# Mutating a nanobody against a VapC family toxin

The target was a type II toxin-antitoxin system VapC family toxin from Bacteroidota: MYLLDTHTLLWYLEENAQLSPKVKKLIEHRICFVHIASFWEIAIKVSIGKLALTYTIDQMIAQLRKEAITILPISEKAIEVVKTLPLHHRDPFDRLLIAEAITQNYILLSIDIQIDPYPVQRIW

The starting nanobody, numbered sequentially along the chain: DVQLVESGGGLVQPGGSLRLSCAASGRTFSTKAMGWFRQAPGKEREFVVAIGPDGVKVDAVSLEGRFTISRDNAKNTVYLQINSLRPEDTAVYYCASSKSRFASIPQIPSRYAYWGQGTLVTVSS

In silico complex, binder last:
């Protein structure tokens, strides 16, 4: 089972060429998840002017539902993992995604090689 | 395939107004984000405004709200209203259409799959 990071989510929805063809096929054919923290990160970036969207977060969620991509809540076990997670990666949103992937054995769909020191599989 | 044809360009006096139109061919117009860009001689293509399929707009902050985008999905047309025209607004104006109904960072030209040929706006000094 696969977990998209925030960049992978956005690139998938916008049909961006930066999305790996391998990852695109996995999202289209495999059980995939998106975390609620990605929407929180997006909302913050829009609010501070670091990201502009021509659509709403509600529209994004509606599209994911249509594609049977489940949105995960924050798990209590992941919070405990974040507490002791080595500081190879410092972005709080990405650290939570890594912790969820560790606790639930998700494969992270991410371009970010900074994930590789952690006990989680990354595909790109 | 989508074809985009801009119209409404021409010569205008400073302080005037102009309305540009972009007619889209193809059945997917209503599902696309649409944008306007401009390119002055010797300069890079500059983002002006964009509008999503459901009317969510993104403006270039530097243009001070003088540029208003609208869309008419029944006519497959997007419009650019330009008010209080200045000589520095002289440029070729391009209409563009996104690849997907979801377009993030619409300021970036690579977000758009289809481009019109452009229409020239000249503001006389």

Everything said here about binding comes from computed structures, not from measurements.

## CDR3 and the neighbouring CDR2

The first trial, P106S, was predicted to be very harmful. In the parent (the best design so far), P106 in CDR3 packed against target A52 and T54, whereas the mutant could not be placed reliably. Serine probably gave up both that packing and proline's stiffening of the loop.

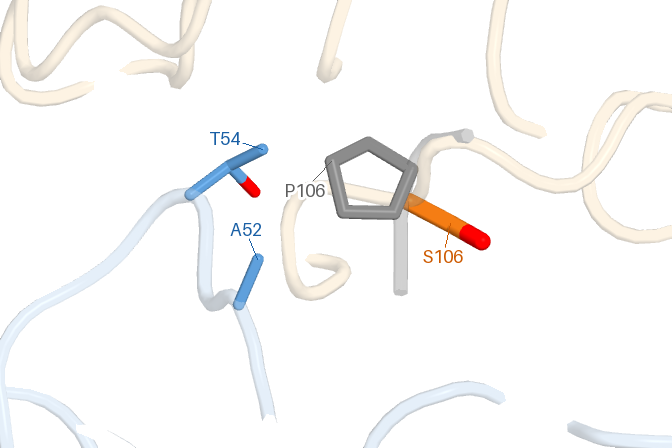
P106S overlaid on the parent's pose near target A52 and T54, with the old side chain gray, the new one orange and target residues blue. In every panel, a dashed line is a polar contact in that particular model; the text counts only contacts that most of the models share.

F102E was also predicted to be strongly harmful. The CDR3 phenylalanine had rested against target L13, Y55, Q59 and Q63, and with glutamate no dependable binding mode emerged. A charge likely suited this partly hydrophobic patch poorly.

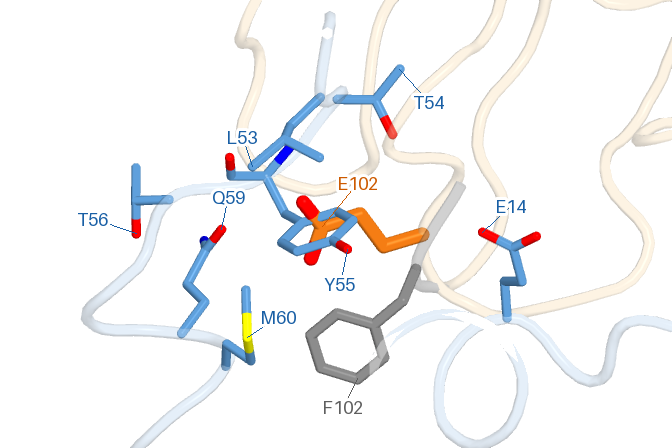
F102E overlaid on the parent's pose near target Y55, Q59 and M60.

Together, D54N in CDR2 and K99R in CDR3 were predicted to be harmless, with no gain. N54 still touched target Q59 but lacked the aspartate's hydrogen bond, and R99 only grazed target E15, where lysine had packed. Neither lost contact seemed essential, and the parent stayed.

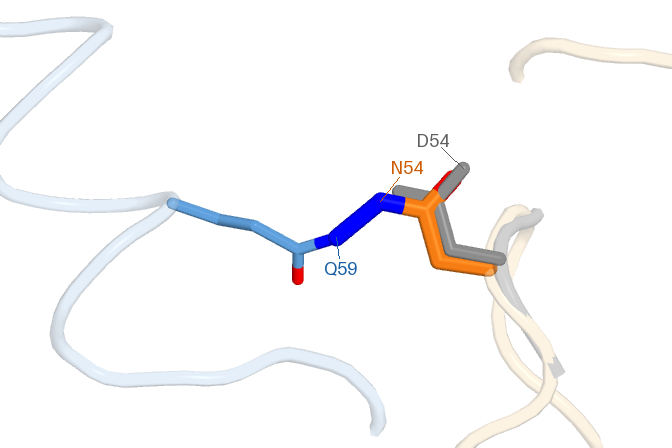
D54N beside target Q59.

A103V was predicted to be very helpful and became the parent. Both alanine and valine hydrogen-bonded to target T54 through their backbone, so the contacts did not explain the gain. Valine's branching may have favored the extended conformation that backbone pairing needs.

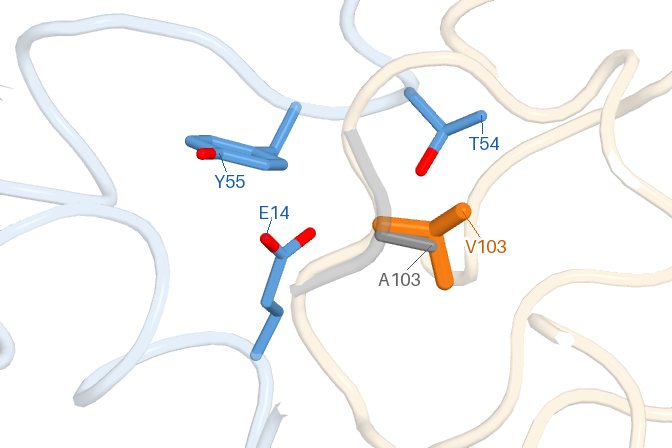
A103V with target E14, T54 and Y55.

For F102I, the prediction was severe harm. The ring's packing on target L13, Y55, Q59 and Q63 gave way to an uncertain placement of the nanobody. Hydrophobicity alone was apparently insufficient here.

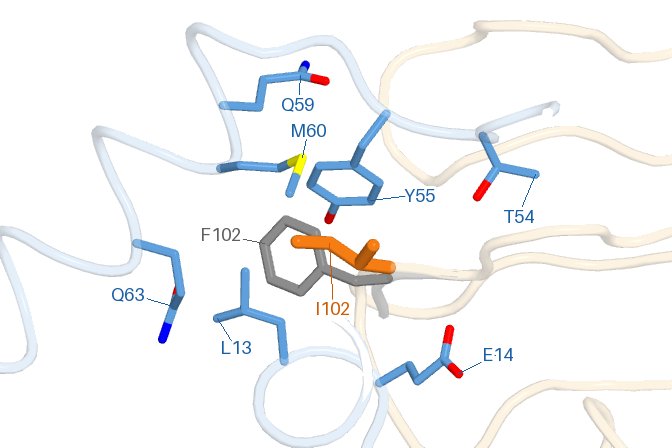
F102I among target L13, Y55, Q59 and Q63.

Pairing A50Y in CDR2 with R111H in CDR3 was predicted to be very harmful, leaving no trustworthy complex. Binder A50 had only brushed target T54, while R111 had formed a salt bridge with target E14. Crowding by tyrosine or loss of the charge could have been responsible.

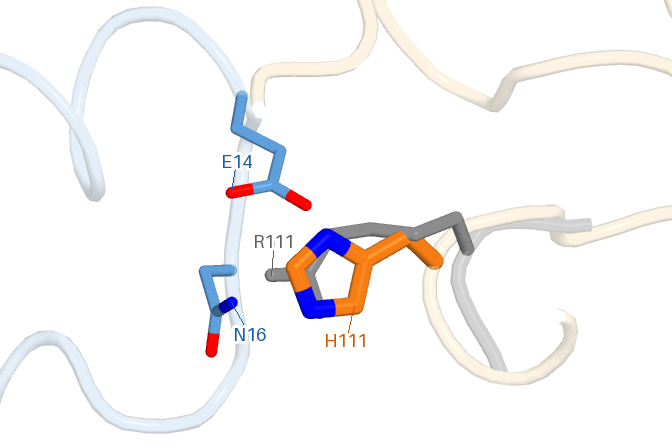
R111H near target E14 and N16.

S100R with F102K, both in CDR3, was likewise predicted to be highly harmful, with no settled binding mode. S100 had hydrogen-bonded to the target L13 backbone and packed against E14 and E15. Nearby acidic residues did not rescue the added positive charges, though losing F102 might alone have explained the result.

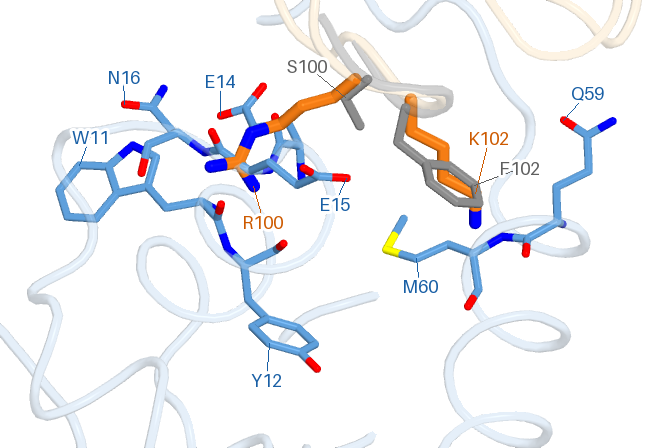
S100R and F102K overlaid on the parent's pose near target E14, E15 and Q59.

Great harm was predicted for F102I plus V103R. With no reliable placement, neither the packing at binder 102 nor the backbone pairing with target T54 could be confirmed. F102I had already done this alone, so the trial said little about arginine.

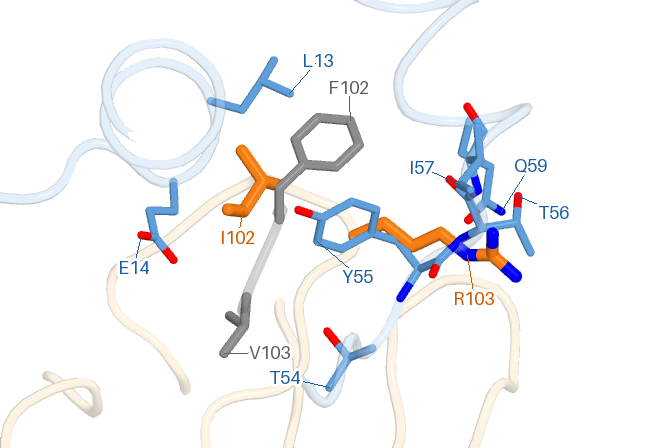
F102I and V103R overlaid on the parent's pose near target L13, T54 and Y55.

S104Y in CDR3 was predicted to be very harmful. Serine had hydrogen-bonded to target E14 through both side chain and backbone. Tyrosine instead packed on target L10, W11, E14 and L51 and hydrogen-bonded to W11, while binder R111 gained packing on E14. The wider contact apparently could not replace serine's compact polar fit.

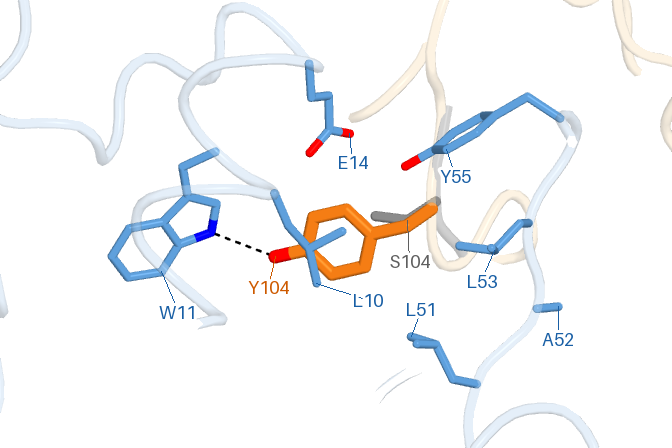
S104Y among target L10, W11, E14 and L51.

## CDR2 and the target's A52 to Q59 stretch

The CDR2 pair P53Y and D54S was predicted to be helpful and was carried forward. Proline had scarcely reached target T54, whereas tyrosine packed on target Q59, and serine kept the hydrogen bond to Q59 without aspartate's charge. Binder R101 also came near the like-charged target K66. The new packing was a plausible benefit, but neither mutation was tested alone.

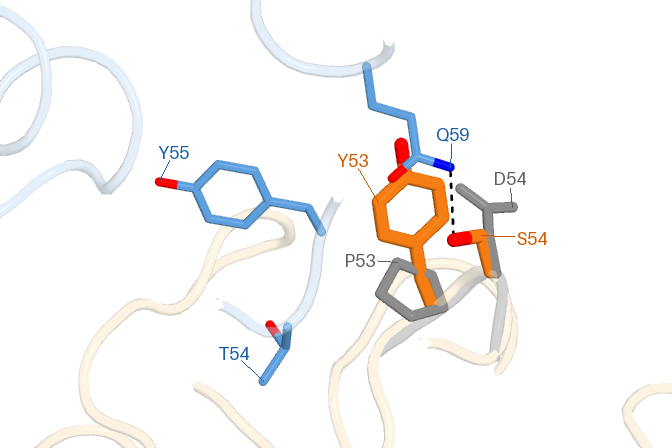
P53Y and D54S with target T54, Y55 and Q59.

Y53G with V58I was predicted to be harmful. Glycine gave up the packing on target Q59 and only skimmed T54, while isoleucine added target L53 to valine's contact with A52. Binder A33 gained packing on target T54, but S100 lost a hydrogen bond to the target E14 backbone. The losses apparently outweighed the gains.

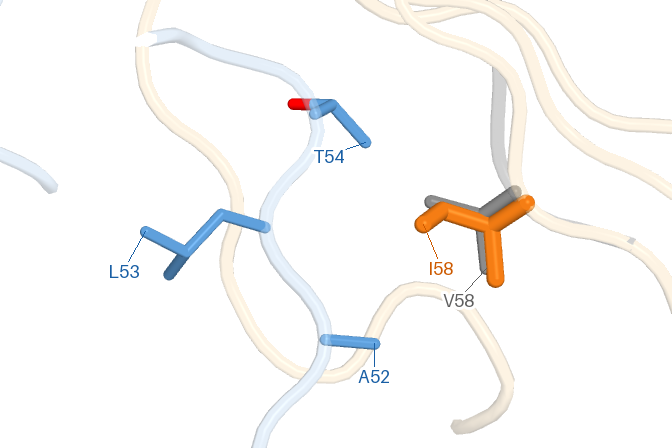
V58I beside target A52, L53 and T54.

Combining I105Q and I108D in CDR3 was predicted to be helpful, giving a new parent. Glutamine retained isoleucine's packing on target L51 and backbone pairing with A52, and added hydrogen bonds to the target K50 and A52 backbone. Binder 108 made no lasting contact before or after. The amide was the likelier contributor, though an indirect effect of aspartate remained possible.

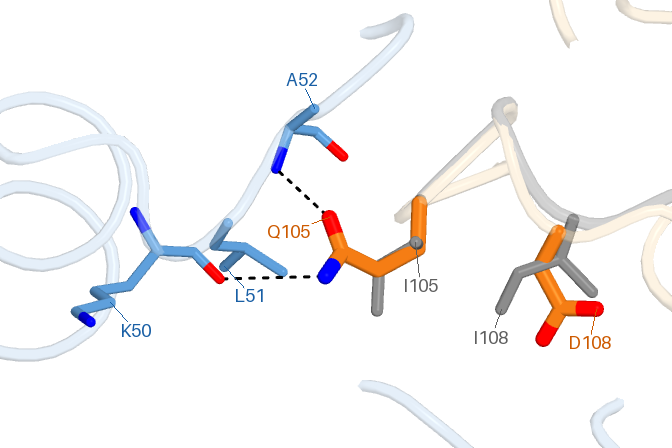
I105Q and I108D with target K50, L51 and A52.

V56F in CDR2 was predicted to be harmful. Valine had packed on target T54 and Y55, but phenylalanine kept only T54, and binder V58 lost its contact with target A52. The ring may have been too bulky for the loop to lie close.

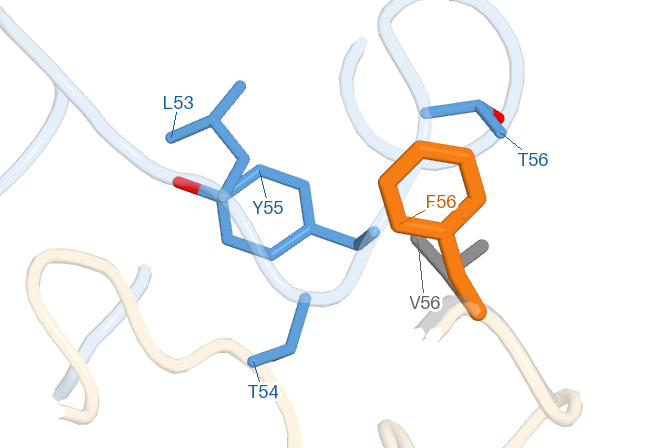
V56F near target T54 and Y55.

Harm was also predicted for S54H. Histidine packed on target Q59 in place of serine's hydrogen bond, and binder Y53 lost its own packing there. Since the earlier D54N pair had shed that hydrogen bond harmlessly, disturbing Y53 seemed the better explanation.

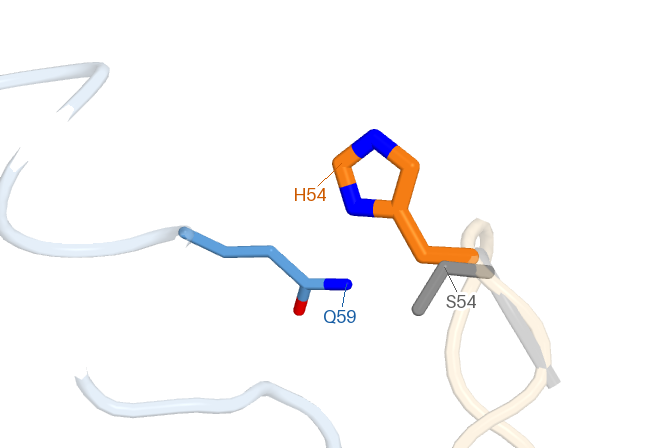
S54H beside target Q59.

## CDR3 around target E14 and Y55

R101I with R111F was predicted to be very harmful. I101 removed the like-charge pairing with target K66 but only grazed target T54, Y55 and Q63. F111 packed on target E14, which arginine had hardly touched in this parent. Binder S100 shifted its hydrogen bond from the target E14 backbone to L13, F102 traded target E14 for M60, V103 gained packing on target T54, and S104 lost its backbone bond to E14. This loosening around E14 may have been the cost.

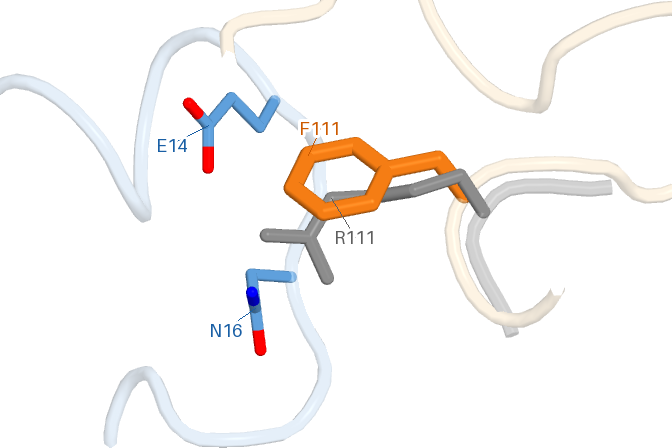
R111F near target E14 and N16.

Y53F with F102L was predicted to be harmless but no improvement, so the parent remained. F53 still packed on target Q59, suggesting that the hydroxyl was dispensable. L102 kept target L13, Y55 and Q63 while losing E14 and Q59. Leucine branches farther from the backbone than isoleucine, which perhaps let it mimic the ring better.

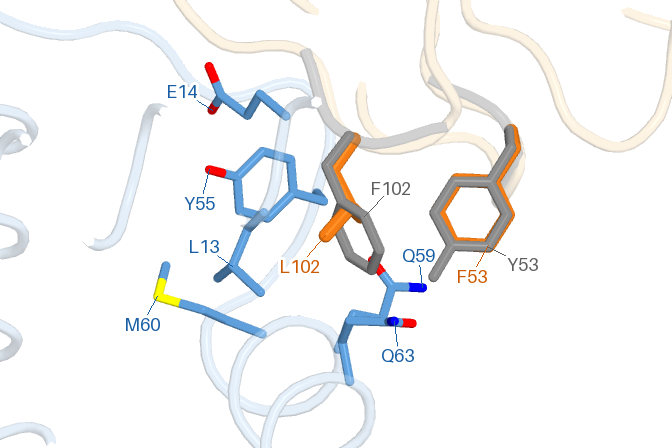
Y53F and F102L with target L13, Y55, Q59 and Q63.

The prediction for F102V plus S104G was severe harm. Valine reached only target E14 and Y55, losing L13, Q59 and Q63, and glycine kept only the backbone hydrogen bond to E14. Binder V103 gained packing on target T54 and R111 a salt bridge with target E14, but these apparently could not offset the two shortened side chains.

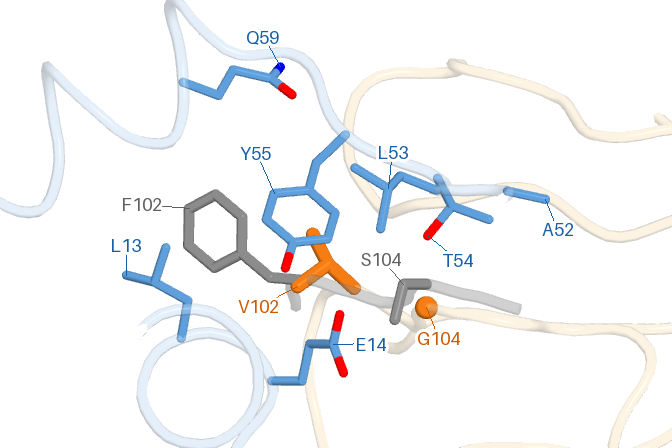
F102V and S104G with target L13, E14 and Y55.

V103L with S104H was predicted to be harmful. Leucine preserved the backbone bonds to target T54, and histidine kept the hydrogen bonds to target E14 while adding packing on L10 and L51. Binder S100 gained a hydrogen bond to the target L13 backbone, and R111 a salt bridge with E14. The contacts did not explain the decline, though histidine's bulk or leucine's different branching might have.

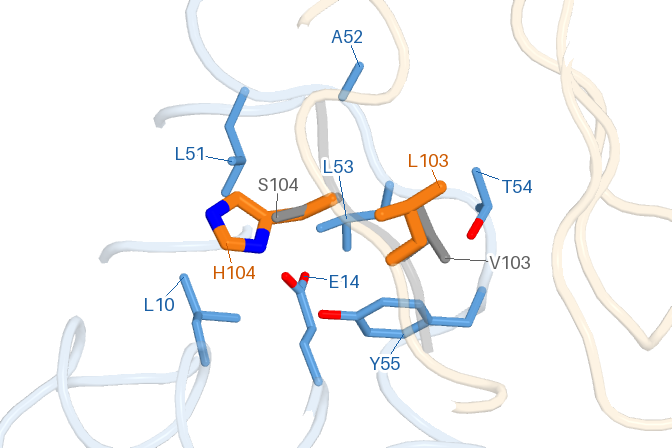
V103L and S104H with target L10, E14, L51 and T54.

## What this target wants from a binder

The best design carried P53Y, D54S, A103V, I105Q and I108D, and its predicted binding was much better than the start's, with a confidently modelled interface: DVQLVESGGGLVQPGGSLRLSCAASGRTFSTKAMGWFRQAPGKEREFVVAIGYSGVKVDAVSLEGRFTISRDNAKNTVYLQINSLRPEDTAVYYCASSKSRFVSQPQDPSRYAYWGQGTLVTVSS

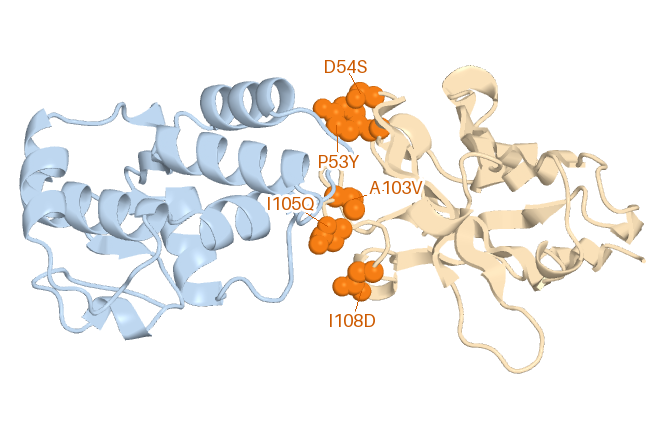
The final complex, with the target pale blue, the binder pale orange and side chains that differ from the start as orange spheres.

The predictions favored a CDR3 that paired its backbone with target A52 and T54, with valine at binder 103 and proline at 106. Binder 102 needed a hydrophobic side chain reaching target L13, Y55 and Q63: phenylalanine, or possibly leucine. Serine suited binder 104, beside target E14. Glutamine at 105, introduced together with D108, offered hydrogen bonds to the target K50 and A52 backbone.

In CDR2, the predictions favored an aromatic residue at 53 with a small polar one at 54, both facing target Q59, and a compact valine at 56.

They disfavored charged or beta-branched residues at binder 102 and rings at 54, 56 or 104. Replacing R111 also fared poorly, although it was only tested in pairs. Extra contacts often failed to help, especially when existing ones were displaced.